Engineer: This site on a DUF4367 domain-containing protein from Bacillota has a nonpolar patch between strands and a helix, bordered by charges of both signs. How does an antibody cover the patch and accommodate those charges?

The target sequence is: MGTYVEKPSLKVDWEQYADHATNDSMVKRGINQEMVDSYVANGKALSQGNGKYAFVSRDGVAVVTSNGKLVTTWSSANFDANMLEIVDKLFGKGK

The starting antibody Fv is: VH: QVQLQESGPGLVKPSETLSLTCTVSGGSINDIRYAWTWIRQSPGKGLEWIGHILSSGKTHYNPSLKSRLTISIDTSKTQFSLKLSSVTAADTAIYYCVRNQIFETQLIWGQGTMVTVSS VL: DIQMTQSPSSLSASVGDRVTITCQASQDVNDRLNWYQQKPGKAPKLLIYDADDLETGVPSRFSGSGSGTDFTFTISSLQPEDIATYFCQHSKTTPFAFGGGTKVEIK

Predicted structure:
């Protein structure tokens, strides 16, 4: 699997890193903090380099730094074809 | 540090097959995080996304080119390639190979290689 | 397929001017829209991703806005080094189409 890693014990630090730009992007995408926390809790981790991890689940993805800063997030409604291929690889088709 | 370099003939005759290789150095090509992409640029059509291949071998092609297009990956040689059959003058362009990182926008572009289709 | 219509195709402006370029998608791309700068003889360089997120190292005079189908790229104060052609590209579904480009010149 190349860059798949054992899931790090990370959570988004909403108290320290929540800012208006991040929150605005989440609202535009129909994503709230609970959804992001679910992606991190339930997702499989892919290392993105530079201390960042993509927590990928069937319902969405969150990219988080080792310090707990959310870099970006997408729900499954907004996955492109590449993201869907990764989800299928990690979880198998149809489940 | 990862680098991409295109190689192949700069001149191709009409009706023949255009064949290009992208050599990836400084990293592995067998990596689920990346879409290994071809993009071309011509005076007539500007920038055109051609297609990409994932390390699994799965491809997505621009429908406008799909019937003539094959993109392949060779993980042992750290290369991916483009074949475009039955070329015409409309296929004259600068061809770029690009590494597209999935889930986080990060791109590494090759230098580009000019391909001219002429008799 | 989703087409991108970019306007204007070219423009001339003075140093210090505000420059605005638009792209319209034929279908909703949410905020999956990137902006690139290309100088002669070089590959395109990503400036803005996901409609309004500035790439690392890109000067703050560059900005983007919009979602859905209508997107705007702005240079707040044009500098001589900003002479280039600018492109939008959506990344919603394959094929990831580019706009036709906007050539920016200093008058």
């Amino acid at each position: 699997m190349g860059t798949y890693v054992e899931k790090p014990s990370l959570k988004v630090d909403w108290e320290q890193y929540a800012d208006h730009a991040t929150n605005d992007s989440m609202v535009k995408r129909g994503i709230n903090q609970e959804m992001v926390d679910s992606y991190v809790a339930n997702g499989k981790a892919l290392s993105q380099g530079n201390g960042k991890y993509a927590f990928v689940s069937r319902d969405g993805v969150a990219v988080v730094t080792s310090n707990g800063k959310l870099v970006t997030t997408w729900s499954s409604a907004n996955f492109d074809a590449n993201m869907l291929e990764i989800v299928d690889k990690l979880f198998g088709k149809g489940k | 540090q990862v680098q991409l370099q295109e190689s192949g003939p700069g001149l191709v005759k009409p009706s023949e097959t255009l064949s290009l290789t992208c050599t990836v150095s400084g990293g592995s090509i067998n990596d689920i995080r990346y879409a290994w992409t071809w993009i071309r640029q011509s005076p007539g059509k500007g920038l055109e996304w051609i297609g990409h291949i994932l390390s699994s071998g799965k491809t997505h092609y621009n429908p406008s080119l799909k019937s003539r297009l094959t993109i392949s990956i060779d993980t042992s040689k750290t290369q991916f390639s483009l074949k475009l059959s039955s070329v015409t003058a409309a296929d004259t362009a600068i061809y770029y190979c690009v590494r597209n990182q999935i889930f986080e926008t990060q791109l590494i572009w090759g230098q580009g290689t000019m391909v001219t289709v002429s008799s | 397929d989703i087409q991108m219509t970019q306007s204007p195709s070219s423009l001339s402006a003075s140093v210090g001017d505000r420059v605005t370029i638009t792209c319209q998608a034929s279908q909703d791309v949410n905020d999956r829209l990137n902006w690139y700068q290309q100088k002669p003889g070089k590959a395109p360089k990503l400036l803005i991703y996901d409609a309004d997120d500035l790439e690392t190292g890109v000067p703050s005079r560059f900005s983007g806005s919009g979602s859905g189908t209508d997107f705007t790229f702005t240079i707040s104060s044009l500098q001589p080094e900003d002479i280039a052609t600018y492109f939008c590209q959506h990344s919603k579904t394959t094929p990831f189409a580019f706009g036709g480009g906007t050539k920016v010149e200093i008058k």

Analyst: Every structure and outcome here reflects a computed view of the interface, not a measurement. Numbering is sequential along each chain; antibody residues are marked heavy or light. Initially, heavy I102 and F103 in CDR-H3 cover target M83 and I86, while light-chain aspartates pair with target K28 and R29.

Engineer: Trial 1 is heavy Q101S + light D50F. What happens?

Analyst: Predicted binding is reduced. Heavy Q101 only grazes target Q48, but light D50, in CDR-L2, forms a salt bridge with target R29 and rests against W74. Phenylalanine replaces that charge with bulk. The variant has no reliable pose, so the cause is uncertain.

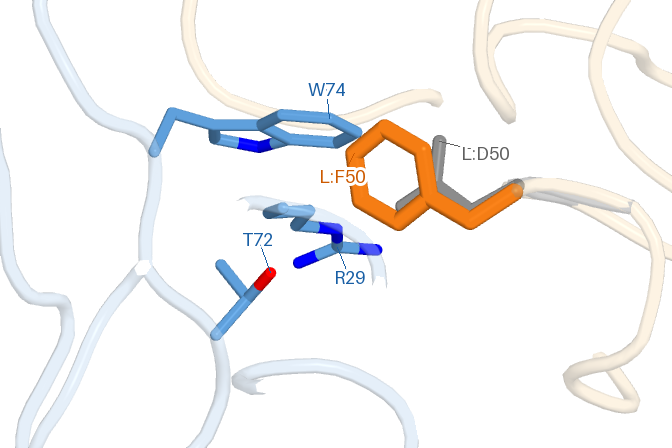
Light D50F overlaid on the earlier pose, with the old side chain gray, the new one orange, and target R29, T72 and W74 blue. Throughout, dashed lines are the polar contacts of just the one model drawn; the description keeps to bonds found in a majority of the models.

Engineer: Trial 2, heavy L54F + heavy F103S?

Analyst: Computed binding goes down sharply. Heavy L54 lies against target E85, and heavy F103 against target V56, V61, M83 and I86. Serine probably leaves that hydrophobic patch uncovered, though no dependable structure confirms it.

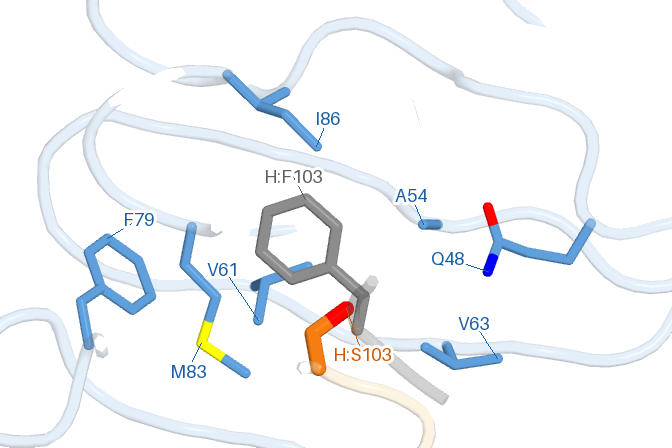
Heavy F103S overlaid near target V61, M83 and I86.

Engineer: Trial 3, light D50N alone?

Analyst: Predicted binding is essentially unchanged. Asparagine loses the salt bridge and only brushes target R29, T72 and W74. This charge seems dispensable, so trial 1 more likely suffers from phenylalanine itself or from heavy Q101S. The start remains the working design.

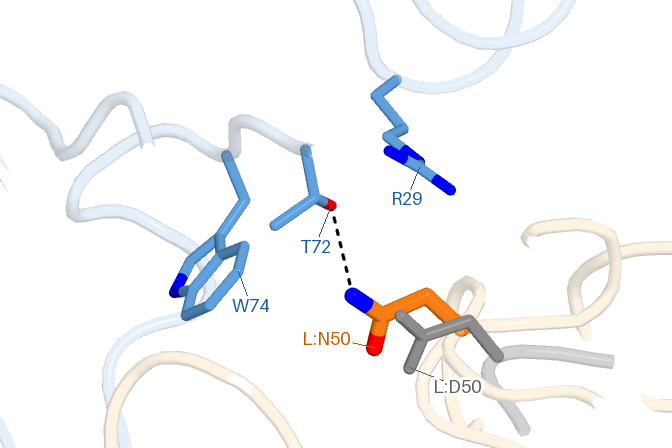
Light D50N beside target R29, T72 and W74.

Engineer: Trial 4, heavy F103H + light D31E?

Analyst: The pair is computed to be strongly unfavorable. Histidine brings a smaller, more polar ring to the nonpolar patch. Light D31 pairs with target R29 and touches W74; glutamate keeps the charge but reaches farther. Either could disturb the fit, and the new contacts are uncertain.

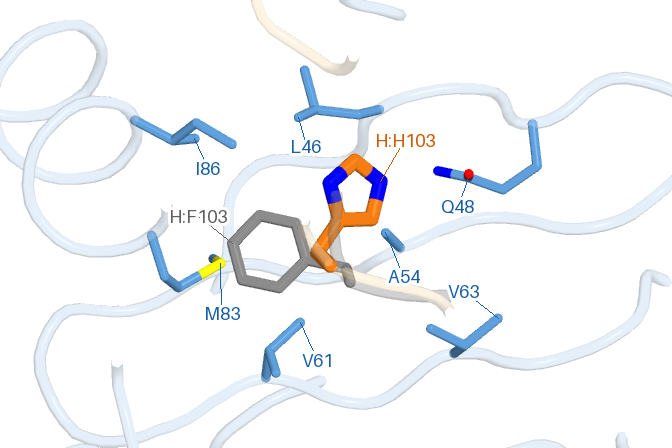
Heavy F103H among target V61, M83 and I86.

Engineer: Trial 5, heavy N100G + heavy F103G?

Analyst: Predicted binding is greatly reduced. Heavy N100 hardly reaches target N82, so the missing ring is the likelier cause, although two glycines could also loosen CDR-H3.

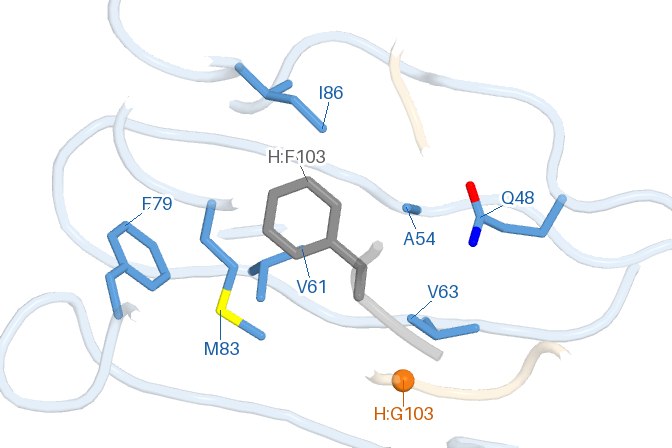
Heavy F103G overlaid near target V61, M83 and I86.

Engineer: What about heavy H52F, in CDR-H2, for trial 6?

Analyst: Computed binding holds about level. Packing replaces a hydrogen bond to target N82. Heavy F103 gains contact with target W74, while hydrogen bonds to target E85 and N78 disappear. Gains and losses may cancel, and the swap is not kept.

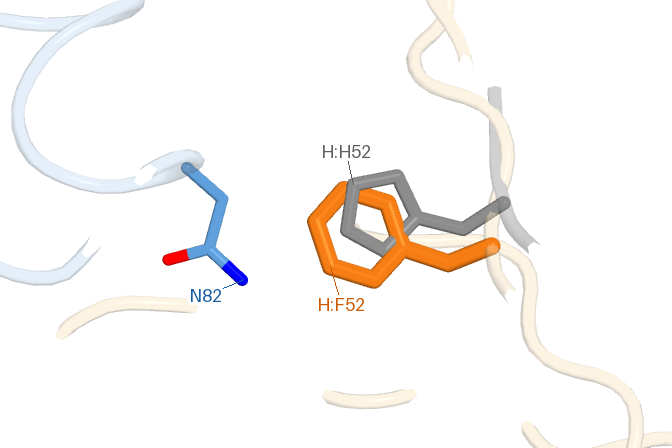
Heavy H52F beside target N82.

Engineer: Trial 7, heavy D31S + light T94P?

Analyst: Predicted binding hardly moves. Heavy position 31 skims the target's N-terminus with either residue, and proline loses only light T94's faint touch on target A81. Neither original side chain appears to contribute much, and neither swap is retained.

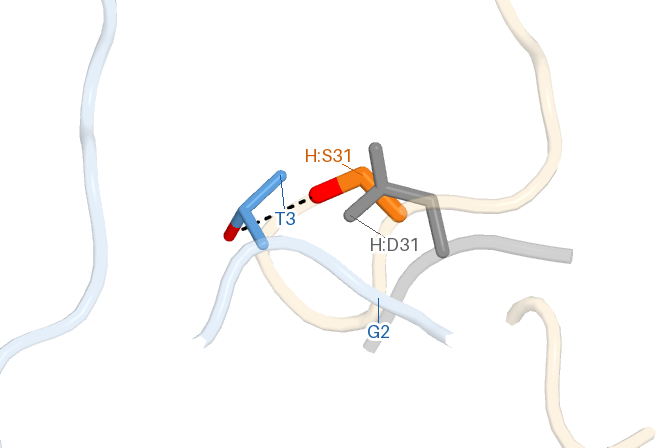
Heavy D31S beside target G2 and T3.

Engineer: Trial 8, heavy F103G + light D31E?

Analyst: Computed binding goes down steeply. Glycine again removes the ring from the patch, while the acid facing target R29 lengthens. No trustworthy pose emerges to distinguish their effects.

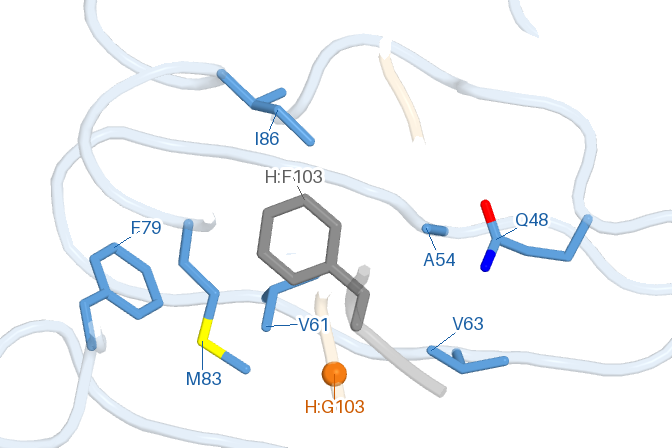
Heavy F103G overlaid near target A54, V61 and I86.

Engineer: Trial 9, heavy A35V + heavy F103L?

Analyst: This is computed to be very unfavorable. Leucine is hydrophobic but lacks phenylalanine's broad, flat face, so shape may matter. Alternatively, valine may crowd the spot where heavy A35 just reaches target N82.

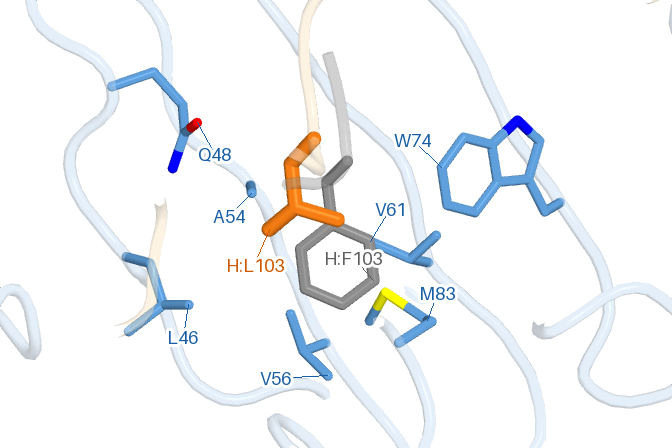
Heavy F103L among target V56, V61, W74 and M83.

Engineer: Trial 10, heavy A35Q + heavy Q101H?

Analyst: Predicted binding is much reduced. The original residues make only glancing contact with target N82 and Q48 respectively, and the variant cannot be placed reliably. Crowding is possible, but the contacts do not explain the loss.

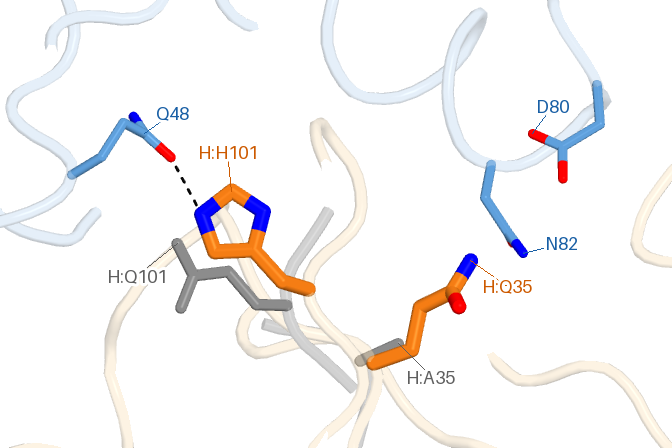
Heavy A35Q + heavy Q101H near target Q48, D80 and N82.

Engineer: Trial 11, heavy F103H + light S91N?

Analyst: Computed binding falls a long way. Light S91, in CDR-L3, merely brushes target D80. Every replacement of heavy F103 so far accompanies a large loss, suggesting that its packing matters, though none is tested alone.

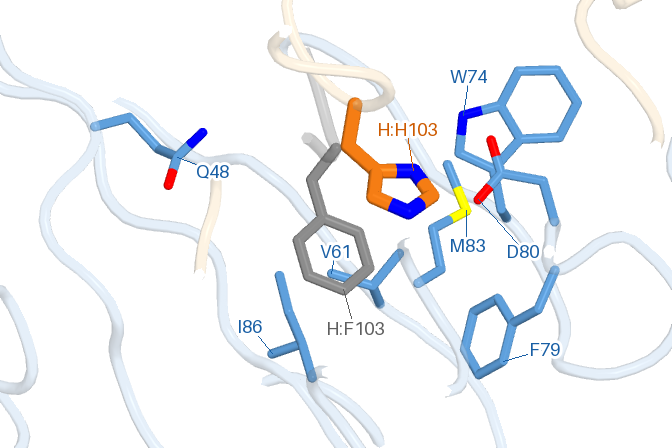
Heavy F103H overlaid near target V61, W74 and M83.

Engineer: Trial 12, heavy I32P + light R32L?

Analyst: Together they are computed to be highly unfavorable. Heavy I32, in CDR-H1, nestles against target L46, I86 and K89. Light R32, in CDR-L1, lies on target W74, hydrogen-bonds to the N78 backbone and pairs with D80. Proline may distort its loop, and leucine's side chain cannot make those polar contacts.

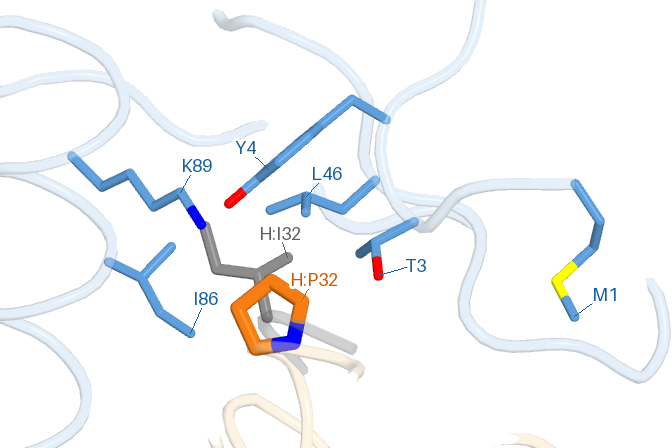
Heavy I32P near target L46, I86 and K89.

Engineer: Trial 13, heavy I32Y + heavy I102K?

Analyst: Predicted binding is severely reduced. Heavy I102 sits against target N82, M83 and I86, where lysine would probably bury a charge. Tyrosine may also be too large for the space heavy I32 fills. Without a reliable pose, both remain guesses.

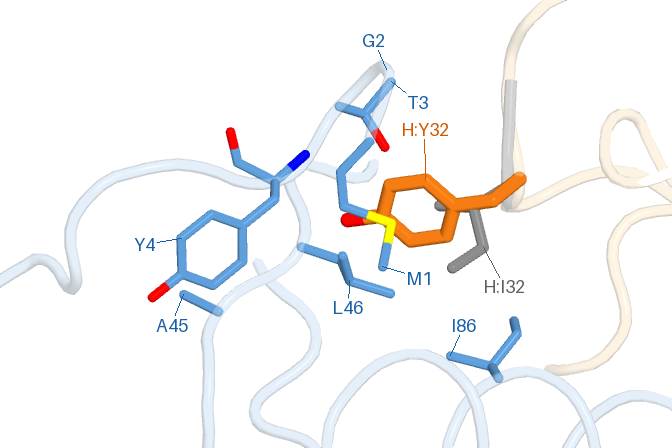
Heavy I32Y overlaid near target Y4, L46 and I86.

Engineer: Trial 14, light R32H + light F96Y?

Analyst: Predicted binding is about unchanged. Histidine keeps the contacts with target W74 and the N78 backbone but loses the D80 salt bridge, which may therefore be optional. Either ring at light position 96 only skims target D80 and N82. The working design is still the start.

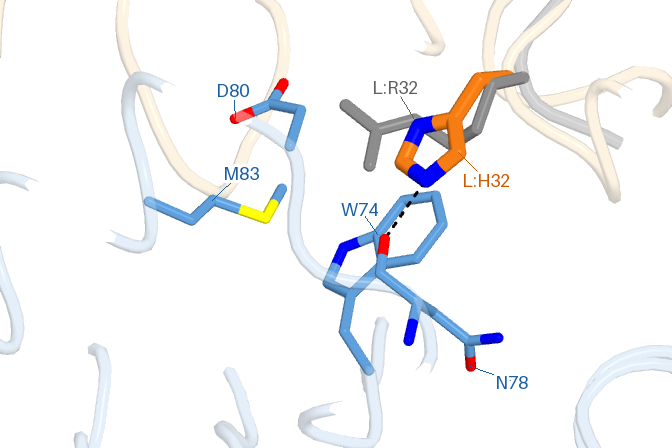
Light R32H beside target W74, N78 and D80.

Engineer: Trial 15, heavy R33I + light N30D?

Analyst: Computed binding goes up, and both swaps enter the working design. Heavy R33 touches target T3 and hydrogen-bonds to the S47 backbone; isoleucine instead settles against target L46 and Q48. Light D30 loses the asparagine's hydrogen bond to target N78 and makes no lasting contact. Added nonpolar packing is a plausible cause, but the swaps are not separated.

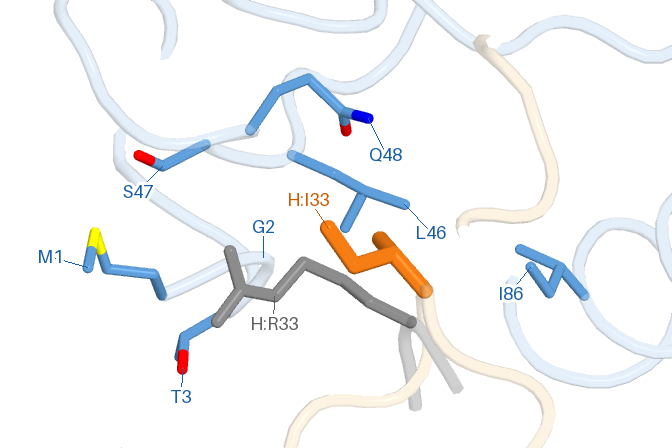
Heavy R33I near target T3, L46, S47 and Q48.

Engineer: Trial 16, heavy E104M + light E55Q?

Analyst: Predicted binding is improved over that new working design, and both are kept. Methionine gives up heavy E104's salt bridge with target K52 and contact with V71, and lies against target Q48, K52 and V63. A flexible nonpolar chain may suit this strand surface better than an acid that must shed water. Light position 55 has no steady contact before or after, though removing its charge could contribute.

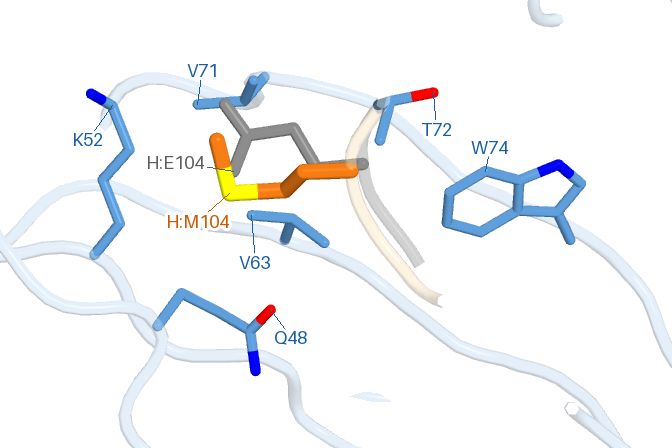
Heavy E104M near target Q48, K52 and V63.

Engineer: Trial 17, light T94R, in CDR-L3?

Analyst: The swap is computed to be favorable and is carried forward. In the working design, threonine has no stable target contact. Arginine rests on target A81, hydrogen-bonds to its backbone and to N82, and forms a salt bridge with E85. Nearby, heavy H60 and light K92 gain hydrogen bonds while heavy H52 loses its own. Arginine's reach and charge probably explain the gain, since threonine and proline offer neither.

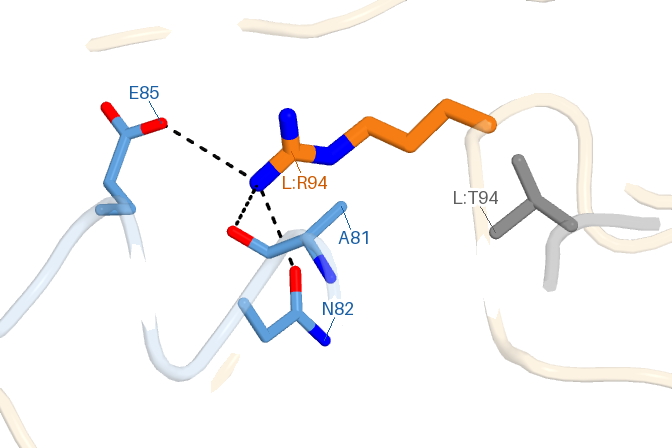
Light T94R beside target A81, N82 and E85.

Engineer: Which design is best overall?

Analyst: The one with heavy R33I + heavy E104M + light N30D + light E55Q + light T94R. Its predicted binding is greatly improved over the start, and its interface is modelled with confidence.

Its sequence is: VH: QVQLQESGPGLVKPSETLSLTCTVSGGSINDIIYAWTWIRQSPGKGLEWIGHILSSGKTHYNPSLKSRLTISIDTSKTQFSLKLSSVTAADTAIYYCVRNQIFMTQLIWGQGTMVTVSS VL: DIQMTQSPSSLSASVGDRVTITCQASQDVDDRLNWYQQKPGKAPKLLIYDADDLQTGVPSRFSGSGSGTDFTFTISSLQPEDIATYFCQHSKTRPFAFGGGTKVEIK

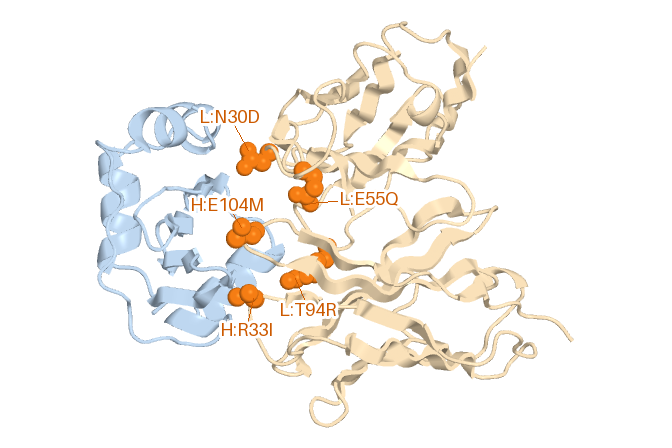
The final complex, with the target pale blue, the binder pale orange and the changed side chains as orange spheres.

Engineer: So what does this target want from a binder?

Analyst: The predictions favor a hydrophobic center: phenylalanine at heavy 103 over target V56, V61, M83 and I86, supported by isoleucines at heavy 32 and 102. On the evidence of paired swaps, they also favor extending that cover onto the strands with isoleucine at heavy 33 and methionine at heavy 104.

At the rim, they favor arginine at light 94 for target A81, N82 and E85. Light-chain aspartates complement target K28 and R29, although individual salt bridges, such as those of light D50 and light R32, appear expendable. They argue against shrinking heavy F103 or making it polar and, less certainly, against charge at heavy 102, bulk at heavy 35, and proline or tyrosine at heavy 32.